Scientist: The target is a DOMON-like domain-containing protein from Stakelama, with the sequence MQLALSCHPDTPQSALSGITVTISPRRGACLSLSFRARGEVDAICWPGTEPRGEGPWTRADELWRHSCFEAFIARADAPGYREINLAMSDKWAGYRFSGYRADTARADDVALLAGKWRRLPERAELHALIELPPEYRRSDLMVGLSAVIEAKDGAKSYWALRHPAGSPDFHHADCFAARIAAPEAA

The starting minibinder is SRELVRKLIKRFYKYEPEGYDDDVWYLWFSQLERLVEMLEDGVPDEEIEEAFERDIEEYAEAVRRSRR

Predicted starting complex, target first:
Amino acid sequence: MQLALSCHPDTPQSALSGITVTISPRRGACLSLSFRARGEVDAICWPGTEPRGEGPWTRADELWRHSCFEAFIARADAPGYREINLAMSDKWAGYRFSGYRADTARADDVALLAGKWRRLPERAELHALIELPPEYRRSDLMVGLSAVIEAKDGAKSYWALRHPAGSPDFHHADCFAARIAAPEAA
Amino acid sequence: SRELVRKLIKRFYKYEPEGYDDDVWYLWFSQLERLVEMLEDGVPDEEIEEAFERDIEEYAEAVRRSRR
Repeated sequence: MQLALSCHPDTPQSALSGITVTISPRRGACLSLSFRARGEVDAICWPGTEPRGEGPWTRADELWRHSCFEAFIARADAPGYREINLAMSDKWAGYRFSGYRADTARADDVALLAGKWRRLPERAELHALIELPPEYRRSDLMVGLSAVIEAKDGAKSYWALRHPAGSPDFHHADCFAARIAAPEAA
Repeated sequence: SRELVRKLIKRFYKYEPEGYDDDVWYLWFSQLERLVEMLEDGVPDEEIEEAFERDIEEYAEAVRRSRR
């Protein structure tokens, strides 16, 4: 499925014409995501100078301080969620929460199986294969997709599938606007 | 197995092309997704390896075509 992110109305920007995310057909506890930002890519502060990633990917915290892409994954039938952050610097992070911003910890039960990104003059693309905890395999998932975009002109914009009322808040349940059905048994 | 698929993903990174047209770029990622699909479908490791070797050859041909 292909989904468009909305820029939060309180954080206007002019560099990008849009951000879309493609979710590939689900494979058990694995999630395949493709983020595409279109517009004046060179007007964005990216976390590195290279036009594409060379790997290897490593974990780092606080990736949201700069331009990054994010996915939030909850089971439709259980509390808690996982947050995945992906940066165009071959850096990623995984966190787990027992509820809204509760009991934050590094998630050792998620992995980035593969990641690849490139920046072209009019689009930036990031692809990720994410392994989720085994108990996610048989549940419907509620997914939030988001981006933090820092422009060279100083504007910082917040993009999500859906925004709650008030300030940007990607952890809010309203942001988990994509439902991905559990896979059928073979 | 999960161990095999992780190993094959790492091998496939070695085939990253020097330049990217869109067809080669998307084919590369779709072949990684196929490894995960086979794992989740319970495909035996021997069959996964055979499919991977065919996928490598298909990718190499696509890269050659993109240059001409």

All structures and binding outcomes here are computed predictions, not measurements. What happens with D22->L, L32->K and E40->Q in the binder?

Colleague: That design scores far below the start. Binder D22 originally forms salt bridges with target R118 and R123, and binder E40 with target R137. Both charges disappear, while K32 puts a charge where leucine grazed the target's nonpolar A114 and L129. Any of these could hurt, but the mutant cannot be placed reliably.

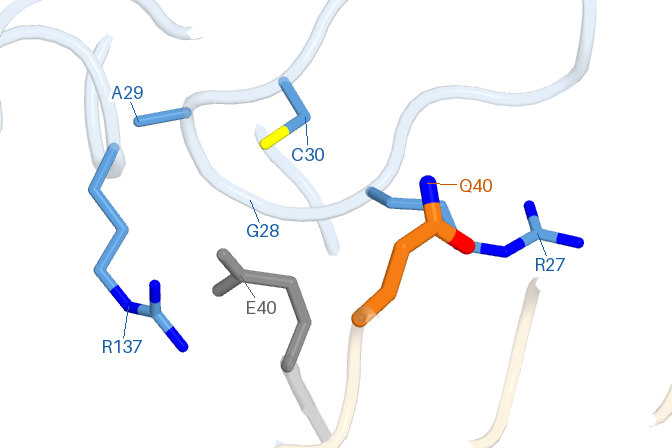
E40->Q is overlaid on the earlier pose, old side chain gray and new orange, with target R27, C30 and R137 in blue. Dashes in these pictures mark polar contacts in a single prediction; the discussion ignores those that don't recur across predictions.

Scientist: What about E16->L, F29->H and E33->H?

Colleague: They are predicted to weaken binding greatly. In the start, binder E16 pairs with target K116, F29 rests against target H127, A128 and L129, and E33 hydrogen-bonds to target S24 and S32. Leucine cannot form that ion pair, and histidine may be too polar at 29, though no dependable pose emerges to confirm this.

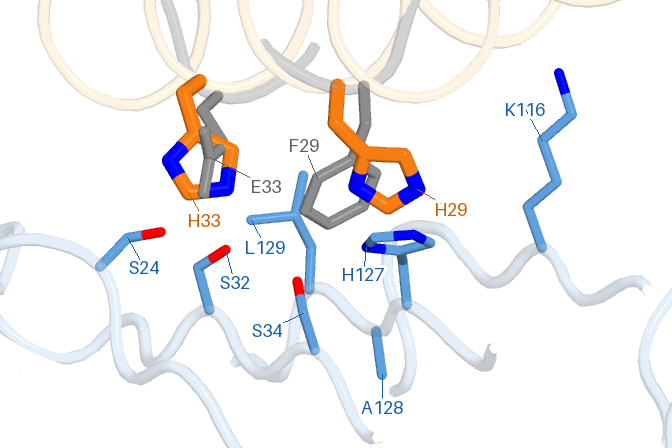
E33->H and F29->H are overlaid on the earlier pose near target S24, S32, H127 and L129.

Scientist: And R2->I, E16->R and Y20->R?

Colleague: That is a predicted loss. Binder I2 still touches target E131, but without the salt bridge. Reversing the charge at 16 trades pairing with target K116 for contact with E54, and binder R20 loses tyrosine's contact with target R52. Extra arginines may suit this positively charged patch poorly.

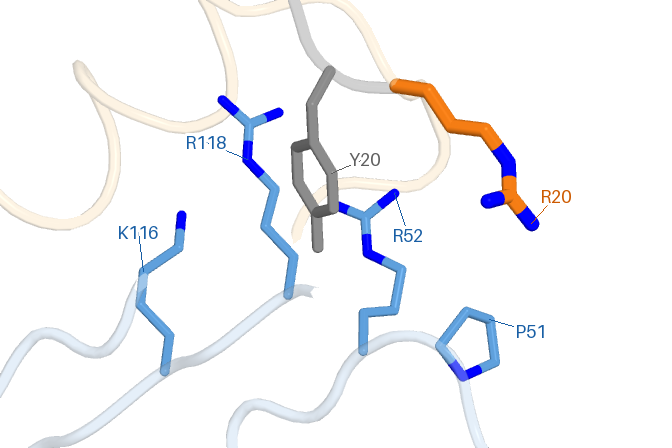
Y20->R is shown with target P51, R52, K116 and R118.

Scientist: How do E18->F, D22->Q and F29->S fare?

Colleague: The design scores below the start. The binder shifts, and position 18 swaps a backbone hydrogen bond to target R52 for packing across the target strands around W117 and H127. Binder Q22 loses the salt bridges, and little S29 gives up the ring's packing. The new aromatic contact apparently cannot compensate.

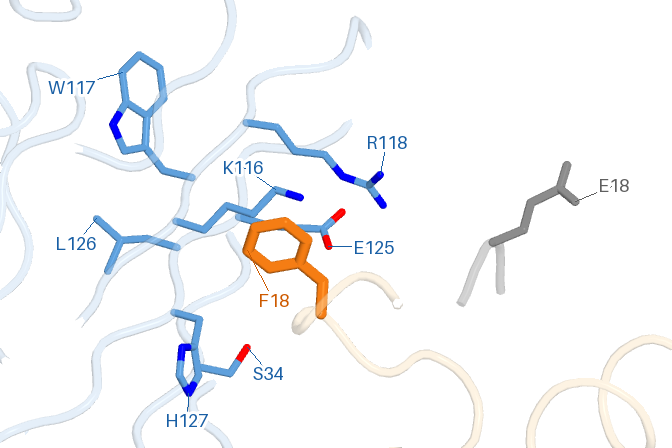
E18->F is shown near target K116, W117 and H127, with the old binder overlaid on the new pose.

Scientist: What do Y13->Q and F29->W do?

Colleague: They bring a large predicted gain, and this design becomes the running best. Binder W29 keeps phenylalanine's contacts with target H127, A128 and L129 and also reaches A114, G115 and K116. Binder Q13 loses tyrosine's hydrogen bond to the target G115 backbone. The larger ring spanning both strands probably helps, perhaps with room left by glutamine, but neither mutation is isolated.

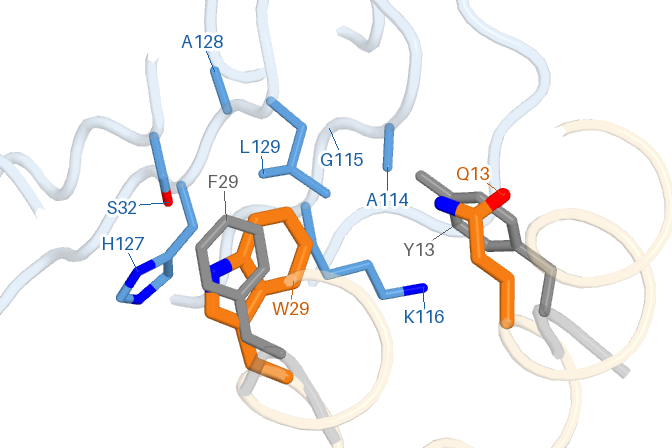
F29->W and Y13->Q are shown with target A114, G115, K116, H127 and L129.

Scientist: From there, what about E40->I and D41->E?

Colleague: The pair is predicted to be damaging. Binder E40 hydrogen-bonds to the target backbone at G28, A29 and C30 and pairs with R137, whereas isoleucine retains only some packing. Binder E41 keeps its negative charge yet loses the salt bridge to target R27, suggesting that geometry matters too.

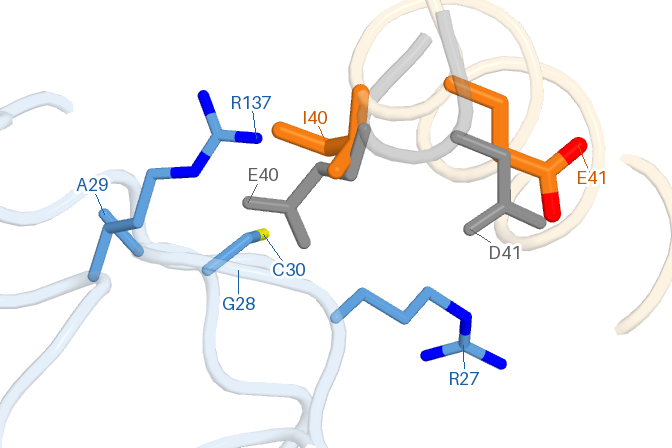
E40->I and D41->E appear beside target R27, G28, A29, C30 and R137.

Scientist: And Y26->E, V36->L and E40->R?

Colleague: That scores far below the running best. With no trustworthy pose, only the old contacts offer clues. Binder Y26 hydrogen-bonds to target R36 and E125, and glutamate might repel the latter. Leucine could crowd valine's place against target C30 and L113, while arginine at 40 would bring a like charge toward target R137.

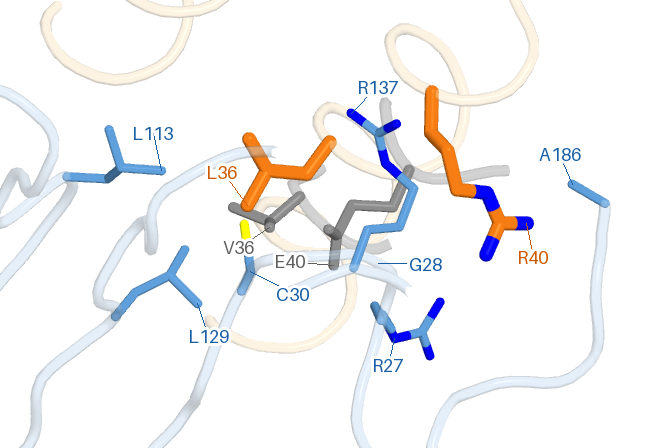
E40->R and V36->L are shown with target R27, C30, L113 and R137.

Scientist: What comes of W25->S, E37->Q and E40->T?

Colleague: A large predicted loss, with the binder's placement uncertain. Serine removes the ring lying against target K116, R118 and H127, and the other mutations remove the charges paired with target R27 and R137. Support probably erodes at both ends of the binder's second helix.

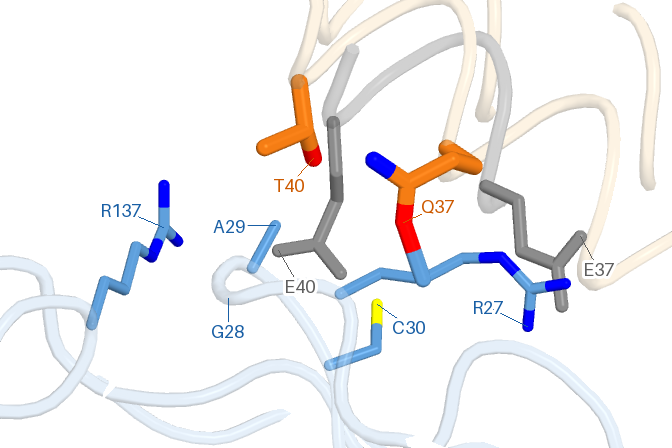
E40->T and E37->Q are shown with target R27, G28, C30 and R137.

Scientist: How about E18->Q and Y26->F?

Colleague: They are predicted to weaken binding. Binder Q18 gains a backbone hydrogen bond to target R52, but F26 lacks the hydroxyl that bonded to target R36 and E125. Binder W29 also loses contact with target G115 and K116. The missing hydroxyl is a plausible cause, though it is not tested alone.

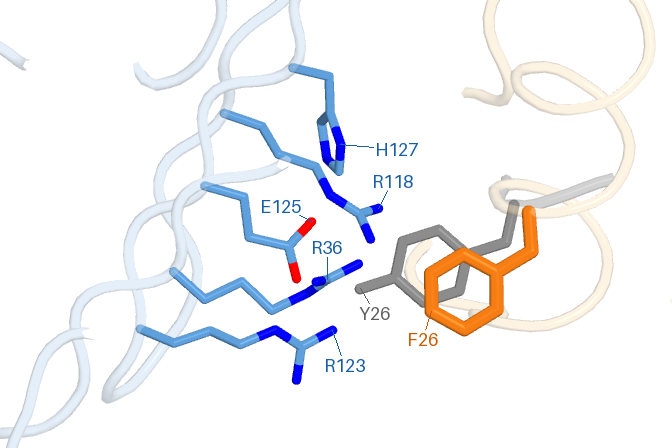
Y26->F appears with target R36, E125 and H127.

Scientist: What happens with Y20->E, W25->F and R68->Q?

Colleague: They are predicted to be advantageous, and all join the running best. Binder F25 keeps tryptophan's contacts with target K116, R118 and H127, so a smaller ring seems sufficient. Binder E20 touches target L120 as tyrosine did, and position 68 stays off the interface. These contacts do not explain the gain.

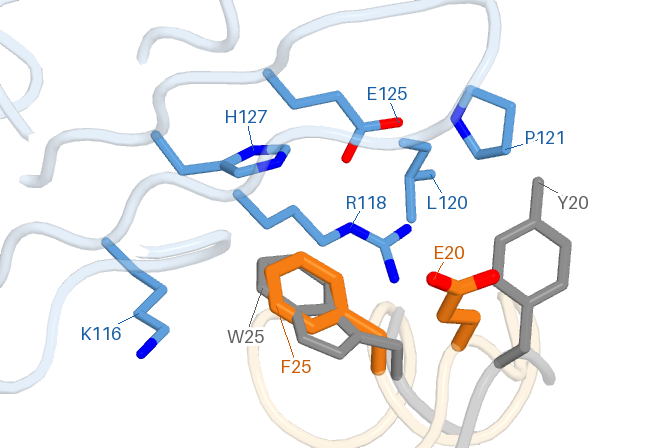
W25->F and Y20->E are shown with target K116, R118, L120 and H127.

Scientist: And D22->L, V36->A and S66->A?

Colleague: The design scores below the running best. Binder L22 cannot form aspartate's salt bridges to target R118 and R123, and A36 keeps contact with target C30 and L129 but no longer reaches L113. Either could matter, whereas binder position 66 has no lasting target contact before or after.

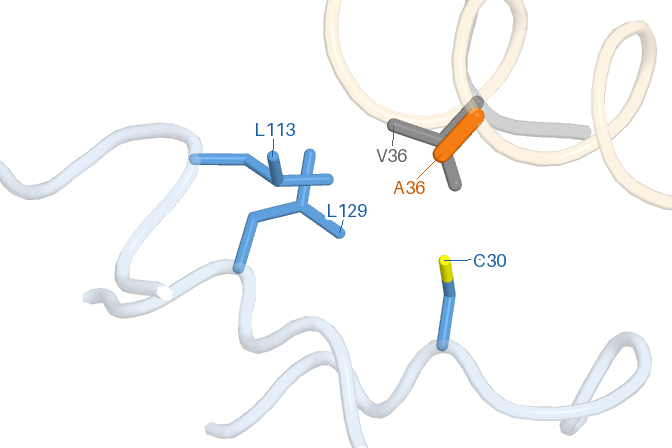
V36->A is shown with target C30, L113 and L129.

Scientist: What if D22->L comes with E49->L?

Colleague: That is predicted to be severely damaging. The bridges to target R118 and R123 vanish again, which seems to outweigh removing a negative charge near target E125. Binder position 49, in the third helix, is off the interface, and the contacts leave unclear why this loss exceeds the previous one.

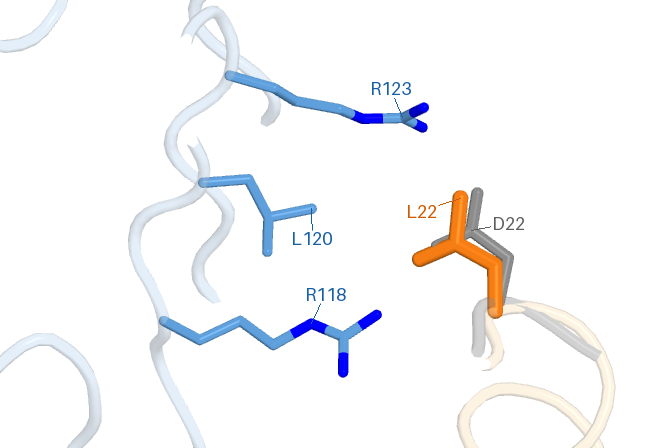
D22->L appears beside target R118, L120 and R123.

Scientist: What about Q13->Y and W29->F?

Colleague: Restoring those starting residues scores far below the running best. Binder Y13 regains its hydrogen bond to the target G115 backbone, but F29 no longer reaches target A114, G115 and K116. This supports the idea that broad packing is worth more here than that bond, although the two positions again change together.

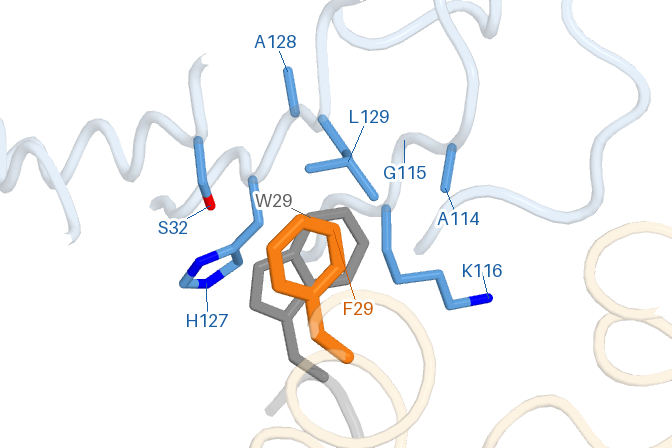
W29->F is shown with target A114, G115, K116, H127 and L129.

Scientist: How do F25->H, Y26->D and W29->F fare?

Colleague: They are predicted to weaken binding sharply. Binder H25 hydrogen-bonds to target K116 but leaves H127, binder D26 loses tyrosine's hold on target E125, and binder F29 covers only target H127 and A128. Shrinking these neighbouring aromatic residues together probably leaves too little surface against the strands.

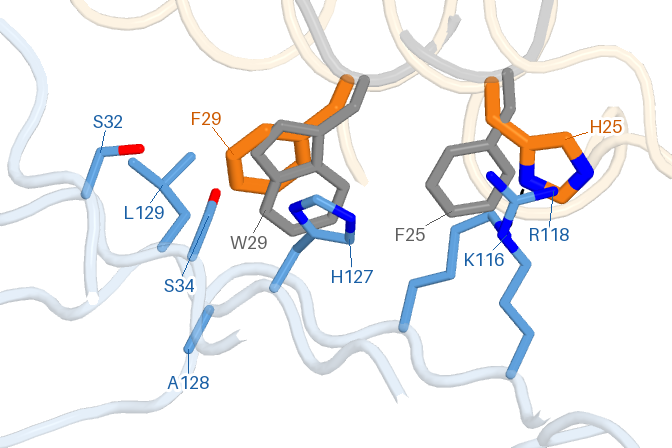
W29->F and F25->H appear with target K116, R118, H127 and A128.

Scientist: And R2->M, D21->P and D55->M?

Colleague: That is a predicted gain, so all are kept. Binder M2 packs against target E131 in place of a salt bridge, P21 loses a glancing contact with target R118, and position 55 remains off the interface. Proline might stiffen the loop entering the second helix, but the contacts offer no clear explanation.

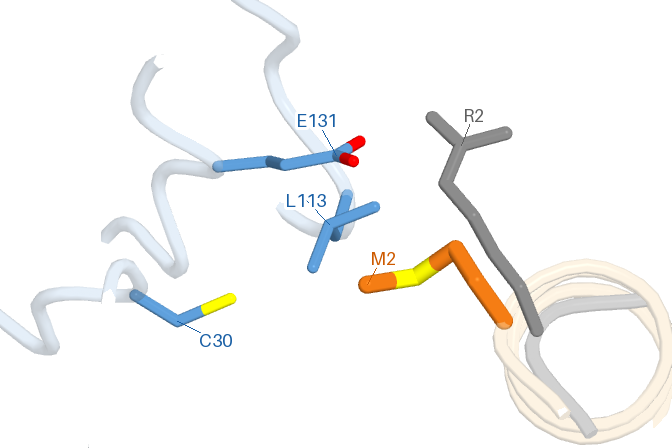
R2->M is shown with target C30, L113 and E131.

Scientist: Which design is best overall?

Colleague: That one, which scores far above the start. It carries R2->M, Y13->Q, Y20->E, D21->P, W25->F, F29->W, D55->M and R68->Q, giving SMELVRKLIKRFQKYEPEGEPDDVFYLWWSQLERLVEMLEDGVPDEEIEEAFERMIEEYAEAVRRSRQ

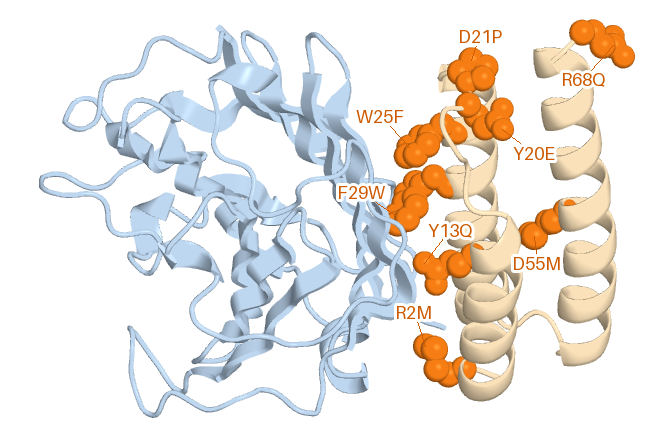
The final complex shows the target in pale blue and the binder in pale orange, with side chains that differ from the start as orange spheres.

Scientist: So what does this target want from a binder?

Colleague: The predictions favor a second helix that lays aromatic side chains across the target's strands. Binder W29, paired with Q13, spans from target A114 to L129 across neighbouring strands. Phenylalanine serves at 25, tyrosine at 26 offers a hydroxyl to target E125, and valine at 36 fits against target C30 and L129.

Around that core, they favor acidic binder residues: D22 for target R118 and R123, E16 for target K116, E37 and D41 for target R27, E33 for target S24 and S32, and E40 for the target backbone from G28 to C30. They argue against neutralizing or reversing these charges, and against replacing the central rings with small or polar side chains. Because every design changes several residues, the pattern is better supported than any single position.